The target was ribosome-binding factor A.

Target sequence: MTKTQKQRDKHIRLALTNACEAIKESVIGFDYLTHTIDLNNEANTLKVQCYFNDDIALESAKPQLNELTNIILKELTSIKLNAKPAHISFSAN

Starting nanobody (VHH) sequence: QVQLQESGGGLVQPGGSLRLSCAASGFTSSSYTDSWVRQAPGKGLEVVSDINSDGSYIYYADSVRGRFTISRDNAKNTLYLQMNSLKPEDTAVYYCAKGREGSYGRRFDYRGPGTQVTVSS

Co-folded model of the target and the binder:
């Protein structure tokens, strides 16, 4: 990675760390999230996968999934990464 | 077979030092974040320090910053934690762990059996 890409990568990781911490405080049964991105085409390639401990935890969280999506989108927007809800998914481990 | 094995724990007086080691075997990839995690008596797991696969990102918990140093020798597949100025509140079982890069929330794919560190006068 270039120096500029390394700096962008750190900003993305911080934003997703902040989102992860906020999600943990908002919902029971959240486990972790992951991301993939091509830094040369961020808006079209970003994927964020959110995982709940099991199917029961995911089912219980369903009324809050739009709220969790907005937590993630807000943090990404703060670093000028305008992602869409379609880039964020929720599943059970 | 994939294994993680911690060593270097023991009993030490306050203000003392210990160096923990974690030997990794059976891993063929360097795409993991390596972590030291501890569990004090009656408490949950606390991530003490992380180092990513190329060493470009290092994290320390506030409780250990300035006293503990994480390092890794990739040639030996060994992770280290140098612990200086130890306090009674550092008493815990210490685990090394590996998690996939790009993960948030402290999920670990692998964790060792742990080594006891006891800081007491």
């Amino acid at each position: 990675m270039t120096k500029t890409q390394k700096q962008r990568d750190k900003h993305i990781r911080l934003a997703l760390t902040n989102a992860c911490e906020a999600i943990k405080e908002s919902v029971i049964g959240f486990d972790y999230l992951t991301h993939t991105i091509d830094l040369n085409n961020e808006a079209n390639t970003l994927k964020v996968q959110c995982y709940f401990n099991d199917d029961i935890a995911l089912e219980s969280a369903k009324p809050q999934l739009n709220e969790l999506t907005n937590i993630i989108l807000k943090e990404l927007t703060s670093i000028k990464l305008n992602a869409k809800p379609a880039h964020i998914s929720f599943s059970a481990n | 077979q994939v294994q993680l094995q911690e060593s270097g724990g023991g009993l030490v007086q306050p203000g003392g030092s210990l160096r923990l080691s974690c030997a990794a075997s059976g891993f063929t990839s360097s795409s993991y974040t390596d972590s030291w995690v501890r569990q004090a008596p009656g408490k949950g797991l606390e991530v003490v320090s992380d180092i990513n696969s190329d060493g470009s990102y290092i994290y320390y918990a506030d409780s250990v910053r300035g006293r503990f140093t994480i390092s890794r020798d990739n040639a030996k597949n060994t992770l280290y934690l140098q612990m200086n100025s130890l306090k009674p509140e550092d008493t815990a079982v210490y685990y090394c762990a590996k998690g996939r890069e790009g993960s948030y929330g402290r999920r670990f794919d692998y964790r060792g059996p742990g080594t006891q560190v006891t800081v007491s006068s």

All structures, and all effects of substitutions on binding, were computed rather than measured.

## Variant 1

Arg107→Ile replaced a charged residue in the binder's CDR3 with a hydrophobic one. The starting design had no reliable pose from which to assign contacts. Predicted binding was reduced, and the starting design remained the incumbent. The variant could not be placed reliably either, leaving the decrease unexplained.

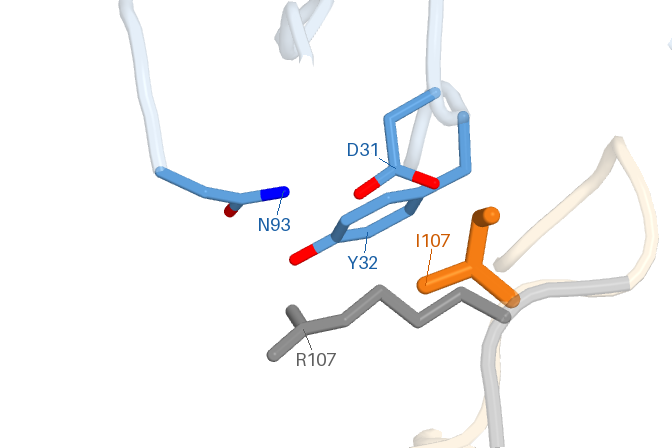
Arg107→Ile near target Asp31, Tyr32 and Asn93, with the old side chain gray, the new one orange and target residues blue. Each close-up shows one of several predicted models, with close polar atoms joined by dashes; the text counts only contacts that most of the models share.

## Variant 2

Arg106→Asn altered the neighboring CDR3 arginine, whose contacts were likewise unknown. Predicted affinity increased, and this variant became the incumbent. In the pose that emerged, Asn106 hydrogen-bonded to target Lys24 and paired backbone to backbone with target Asp31. A neutral amide probably suited the lysine better than another positive charge did.

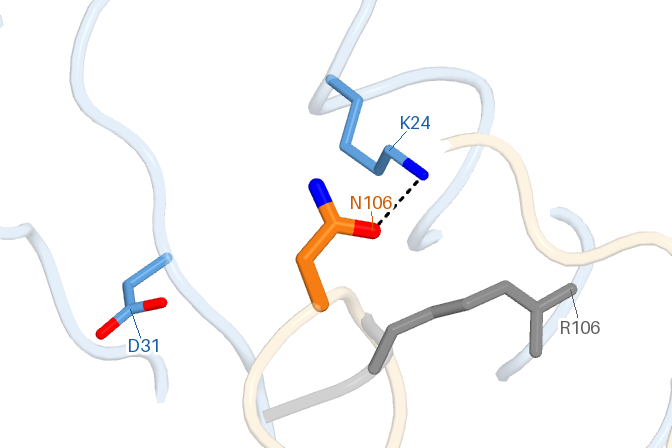
Arg106→Asn with target Lys24 and Asp31.

## Variant 3

Arg100→Tyr and Ser103→Asp were combined in CDR3. Arg100 had grazed target Tyr32, and Ser103 had lightly contacted target Leu33 and Thr34. The variant ranked worse than the incumbent. It had no dependable pose, and the decrease could not be assigned to either substitution.

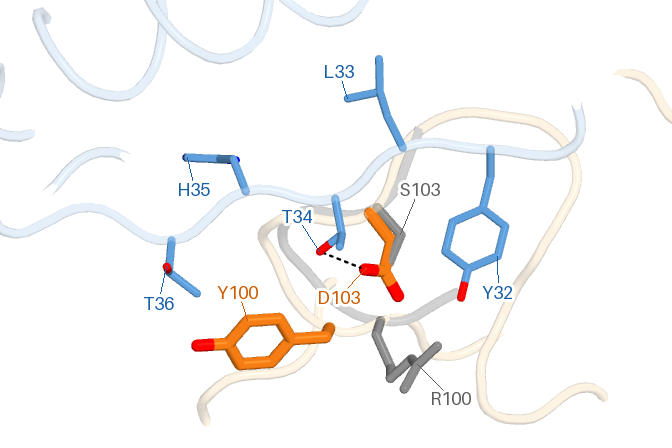
Arg100→Tyr and Ser103→Asp with target residues Tyr32 through Thr36.

## Variant 4

Tyr57→Asp in CDR2 accompanied the reversion Asn106→Arg. Tyr57 had rested against target Lys10, Arg13 and Leu14 and hydrogen-bonded to Thr17, while Asn106 had bonded to target Lys24 and Asp31. Predicted affinity decreased sharply, and the pose became uncertain. Both the loss of aromatic packing on the target helix and the return of positive charge near Lys24 may have contributed.

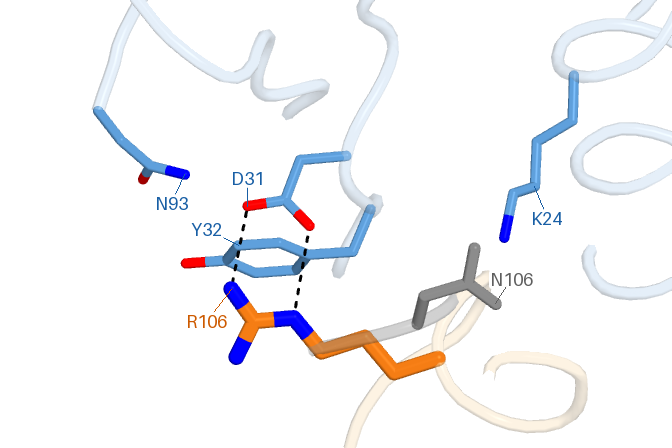
Asn106→Arg with target Lys24, Asp31, Tyr32 and Asn93.

## Variant 5

Gly102→Leu and Tyr104→Ile changed the middle of CDR3. Gly102 had shared a backbone hydrogen bond with target His35. Tyr104 had nestled among target Arg13, Leu16, Thr17, Cys20, Leu33 and His35, hydrogen-bonding to His35 and pairing with the Leu33 backbone. The variant ranked far worse and could not be positioned with confidence. Isoleucine may have failed to fill the tyrosine's site between helix and strand, although Leu102 could also have been responsible.

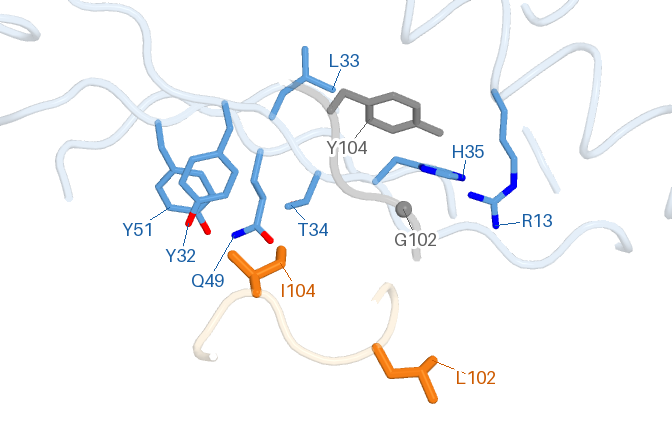
Gly102→Leu and Tyr104→Ile laid onto the incumbent's pose, with target residues including Arg13, Leu33 and His35.

## Variant 6

Gly105→Phe added a ring at a CDR3 position that had skimmed target Cys20, Asp31 and Tyr32. Predicted binding was greatly reduced. No reliable pose remained, possibly because the loop lay too close to the target to admit a large side chain or needed glycine's flexibility.

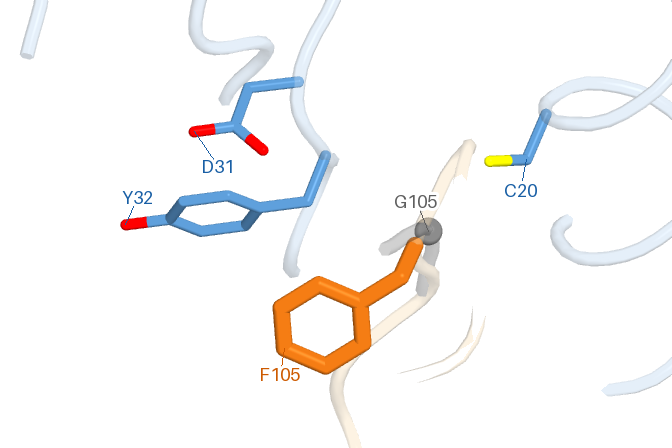
Gly105→Phe with target Cys20, Asp31 and Tyr32.

## Variant 7

Gly102→Asn was paired with Ser103→Asp. The glycine had bonded to the backbone of target His35, and the serine had only brushed target Leu33 and Thr34. Predicted binding was greatly improved, and the variant, which retained Asn106, became the incumbent.

Asn102 kept the backbone pairing, packed against target His35, and added hydrogen bonds to target Arg13, to the His35 backbone and, through its own backbone, to Thr34. Asp103 lay against target Tyr32 and hydrogen-bonded to Thr34. In the binder's framework, the backbones of Leu45 and Val47 gained bonds to target Lys24 and Glu21, respectively, and Val47 also packed against Glu21. The short polar side chains probably secured CDR3 along the target strand, though their separate contributions were not resolved.

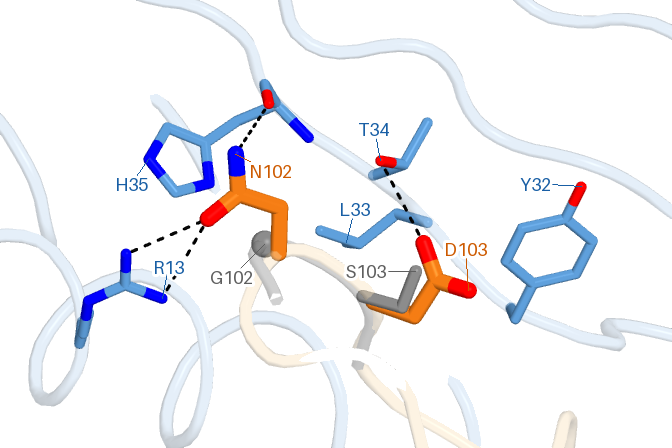
Gly102→Asn and Ser103→Asp with target Arg13 and Tyr32 through His35.

## Variant 8

Asn102→Thr and Asn106→Lys were tested together. Asn102 had engaged target Arg13, Thr34 and His35, and Asn106 had engaged target Lys24, Phe30 and Asp31. The pair was expected to hurt binding severely and gave no trustworthy pose. Repulsion between binder Lys106 and target Lys24 was a plausible cause, as was the loss of the amide at position 102.

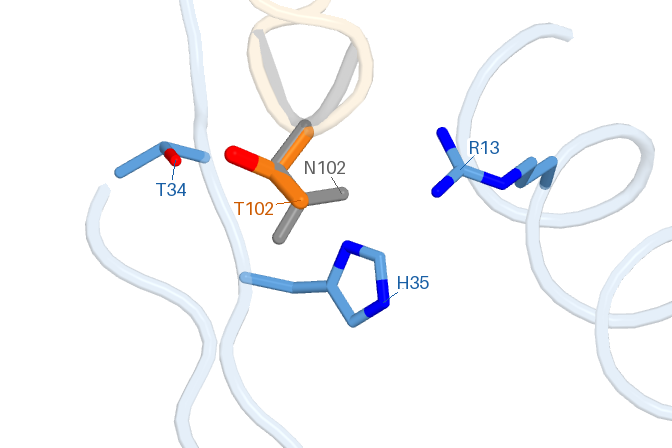
Asn102→Thr with target Arg13, Thr34 and His35.

## Variant 9

Tyr57→Ile was combined with Asn102→His. Tyr57 had packed along the target helix, hydrogen-bonding to Thr17 and the Arg13 backbone, while Asn102 had linked target Arg13, Thr34 and His35. Predicted affinity decreased substantially.

His102 reproduced the asparagine's contacts, whereas Ile57 kept the packing but not the hydrogen bonds. Binder Glu101 gained a salt bridge to target Arg13, and binder Arg107 lost its hydrogen bond to target Tyr32. The missing tyrosine hydroxyl may have mattered, but neither substitution was tested alone.

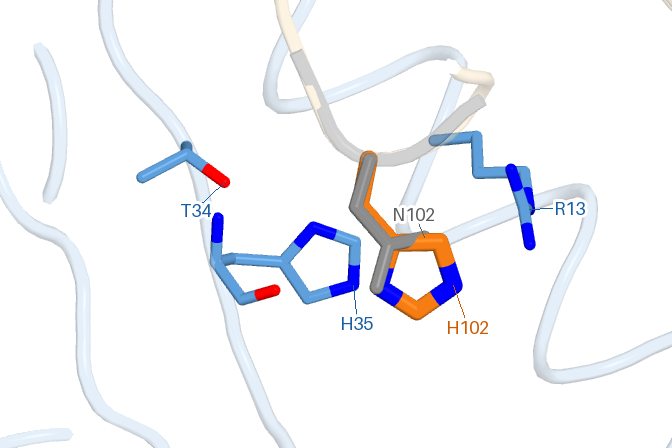
Asn102→His with target Arg13, Thr34 and His35.

## Variant 10

Glu101→Arg reversed the charge of a CDR3 residue whose backbone had hydrogen-bonded to target Arg13. The variant ranked far worse. Arg101 kept that bond and formed a salt bridge with target Asp9, but it also pressed against the positively charged Arg13, and binder Val47 lost its bond to target Glu21. Repulsion probably outweighed the new salt bridge.

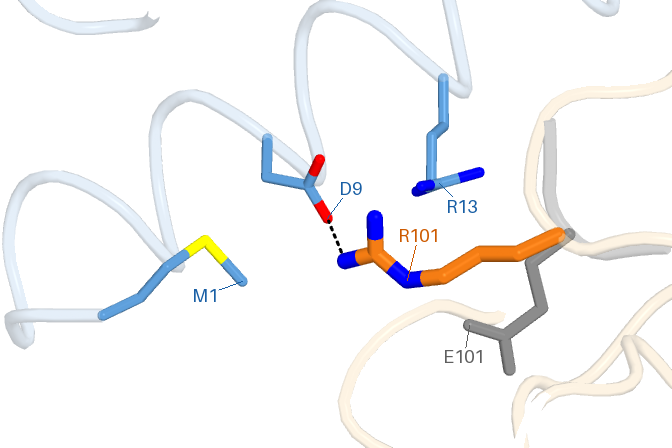
Glu101→Arg with target Met1, Asp9 and Arg13.

## Variant 11

Asn106→Arg and Arg107→Lys altered adjacent CDR3 residues. Asn106 had bonded to target Lys24, Phe30 and Asp31, and Arg107 had both packed against and hydrogen-bonded to target Tyr32. Predicted binding was strongly reduced.

Arg106 lost the asparagine's bonds and put a like charge beside Lys24, while Lys107 retained only the packing. The framework contacts with target Glu21 and Lys24 also disappeared. The result fitted the inference from variant 2 that positive charge was unfavorable at position 106, although Lys107 may have added to the cost.

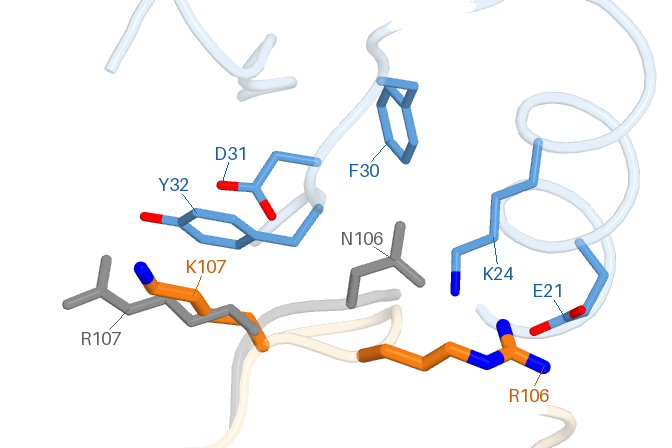
Asn106→Arg and Arg107→Lys with target Glu21, Lys24 and Phe30 through Tyr32.

## Variant 12

Asp103→Tyr enlarged a residue that had lain against target Tyr32 and hydrogen-bonded to Thr34. A large decrease in predicted affinity followed. Tyr103 packed against both residues without the hydrogen bond, and binder Leu45 and Val47 lost their contacts. The ring may have shifted the binder enough to disengage its framework.

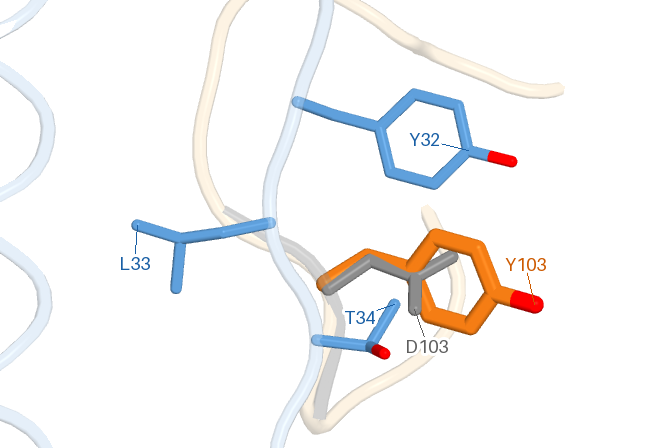
Asp103→Tyr with target Tyr32, Leu33 and Thr34.

## Variant 13

Asn102→Glu placed a longer, acidic side chain where asparagine had contacted target Arg13, Thr34 and His35. The variant ranked far below the incumbent. Glu102 kept its own backbone's bonds and the His35 packing but lost the hydrogen bond to Arg13 and the side-chain bond to the His35 backbone. Binder Val47 also lost its bond to target Glu21. Side-chain shape and the ability to donate a hydrogen bond apparently mattered more than a charge complementary to Arg13.

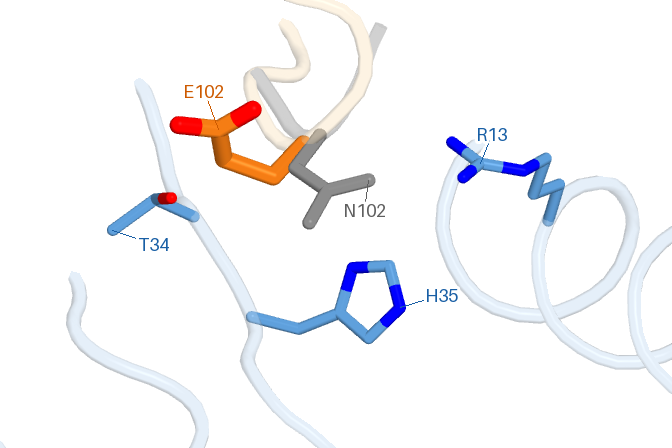
Asn102→Glu with target Arg13, Thr34 and His35.

## Variant 14

Ser56→Trp in CDR2 was combined with Asp103→Tyr. Ser56 had just reached target Lys10, and Asp103 had contacted target Tyr32 and Thr34. Predicted binding was reduced. Trp56 spread across target Met1, Lys6, Asp9 and Lys10, while the bond from position 103 to Thr34 and the framework contacts were again lost. The decrease was smaller than with Asp103→Tyr alone, suggesting that the tryptophan's packing partly compensated.

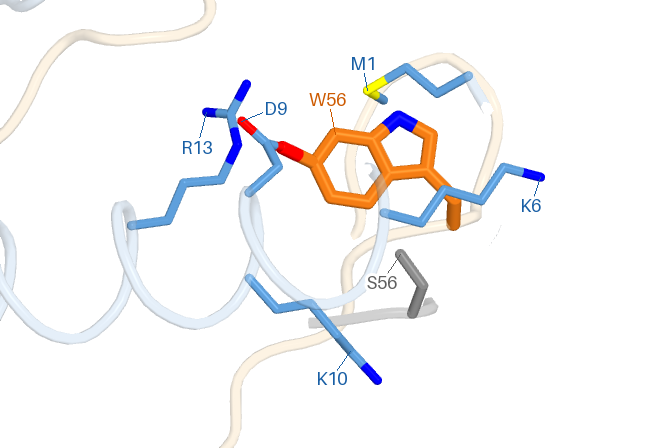
Ser56→Trp with target Met1, Lys6, Asp9, Lys10 and Arg13.

## Variant 15

Tyr59→Lys replaced a CDR2 ring that had rested on target Leu14 and Thr17. The substitution was expected to hurt binding considerably. Lys59 formed a salt bridge with target Glu21, but the ring's packing was lost, as were the contacts of binder Leu45 and Val47. The ion pair probably could not repay these losses along the helix.

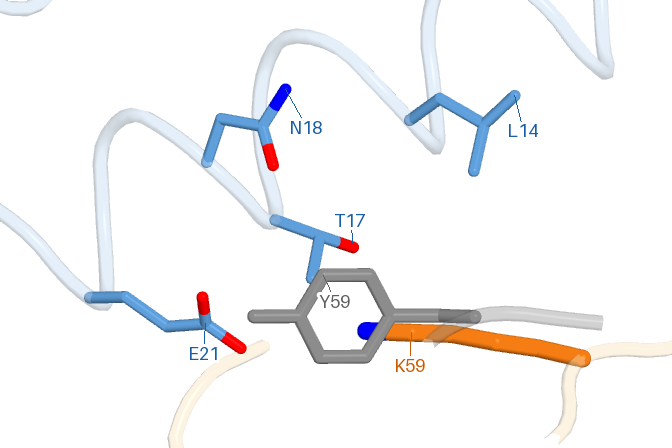
Tyr59→Lys with target Leu14, Thr17, Asn18 and Glu21.

## Variant 16

Ser56→Tyr and Gly105→His enlarged two small residues. Ser56 had made marginal contact with target Lys10, as had Gly105 with target Cys20, Lys24, Asp31 and Tyr32. Predicted affinity decreased steeply, and no pose could be assigned confidently. As in variant 6, bulk at position 105 was a likely cause, though an effect of Tyr56 could not be excluded.

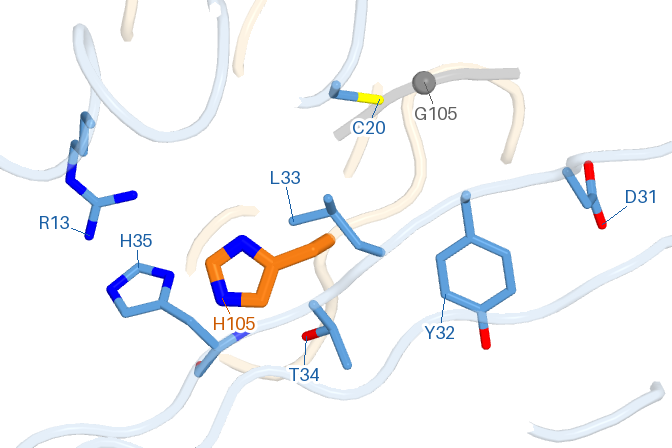
Gly105→His laid onto the incumbent's pose, with target Arg13, Cys20 and Asp31 through His35.

## Final design and target preferences

Variant 7, carrying Gly102→Asn, Ser103→Asp and Arg106→Asn, was the best design overall. It ranked far better than the starting design, and its interface was predicted with moderate confidence.

Final sequence: QVQLQESGGGLVQPGGSLRLSCAASGFTSSSYTDSWVRQAPGKGLEVVSDINSDGSYIYYADSVRGRFTISRDNAKNTLYLQMNSLKPEDTAVYYCAKGRENDYGNRFDYRGPGTQVTVSS

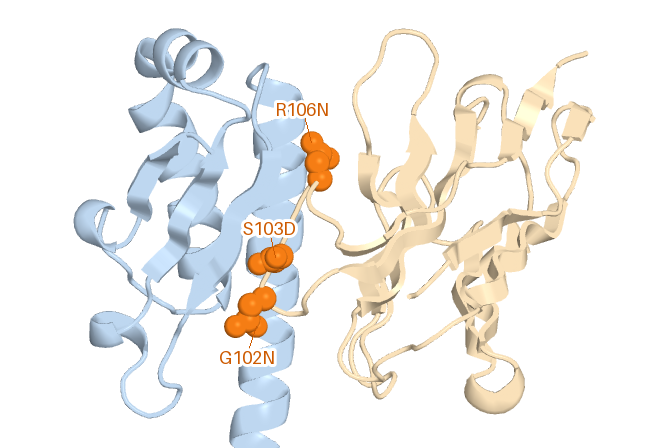
The whole final complex, with the target pale blue, the binder pale orange and side chains that differ from the start as orange spheres.

The predictions favored a binder whose CDR3 paired with the target strand from Asp31 to His35 and set Tyr104 between that strand and the helix. Around this ring they favored short polar side chains: Asn102 for target Arg13 and His35, Asp103 for target Tyr32 and Thr34, and Asn106 for target Lys24. Binder Arg107 also engaged target Tyr32. Along the helix, the preferred design kept the aromatic CDR2 residues Tyr57 and Tyr59, supported by framework contacts from Leu45 and Val47.

The predictions disfavored positive charge at binder positions 101 and 106, which faced target Arg13 and Lys24, as well as rings at 103 and 105, glutamate at 102 and lysine at 59. They consistently favored preserving existing hydrogen bonds and packing over trading them for a new salt bridge.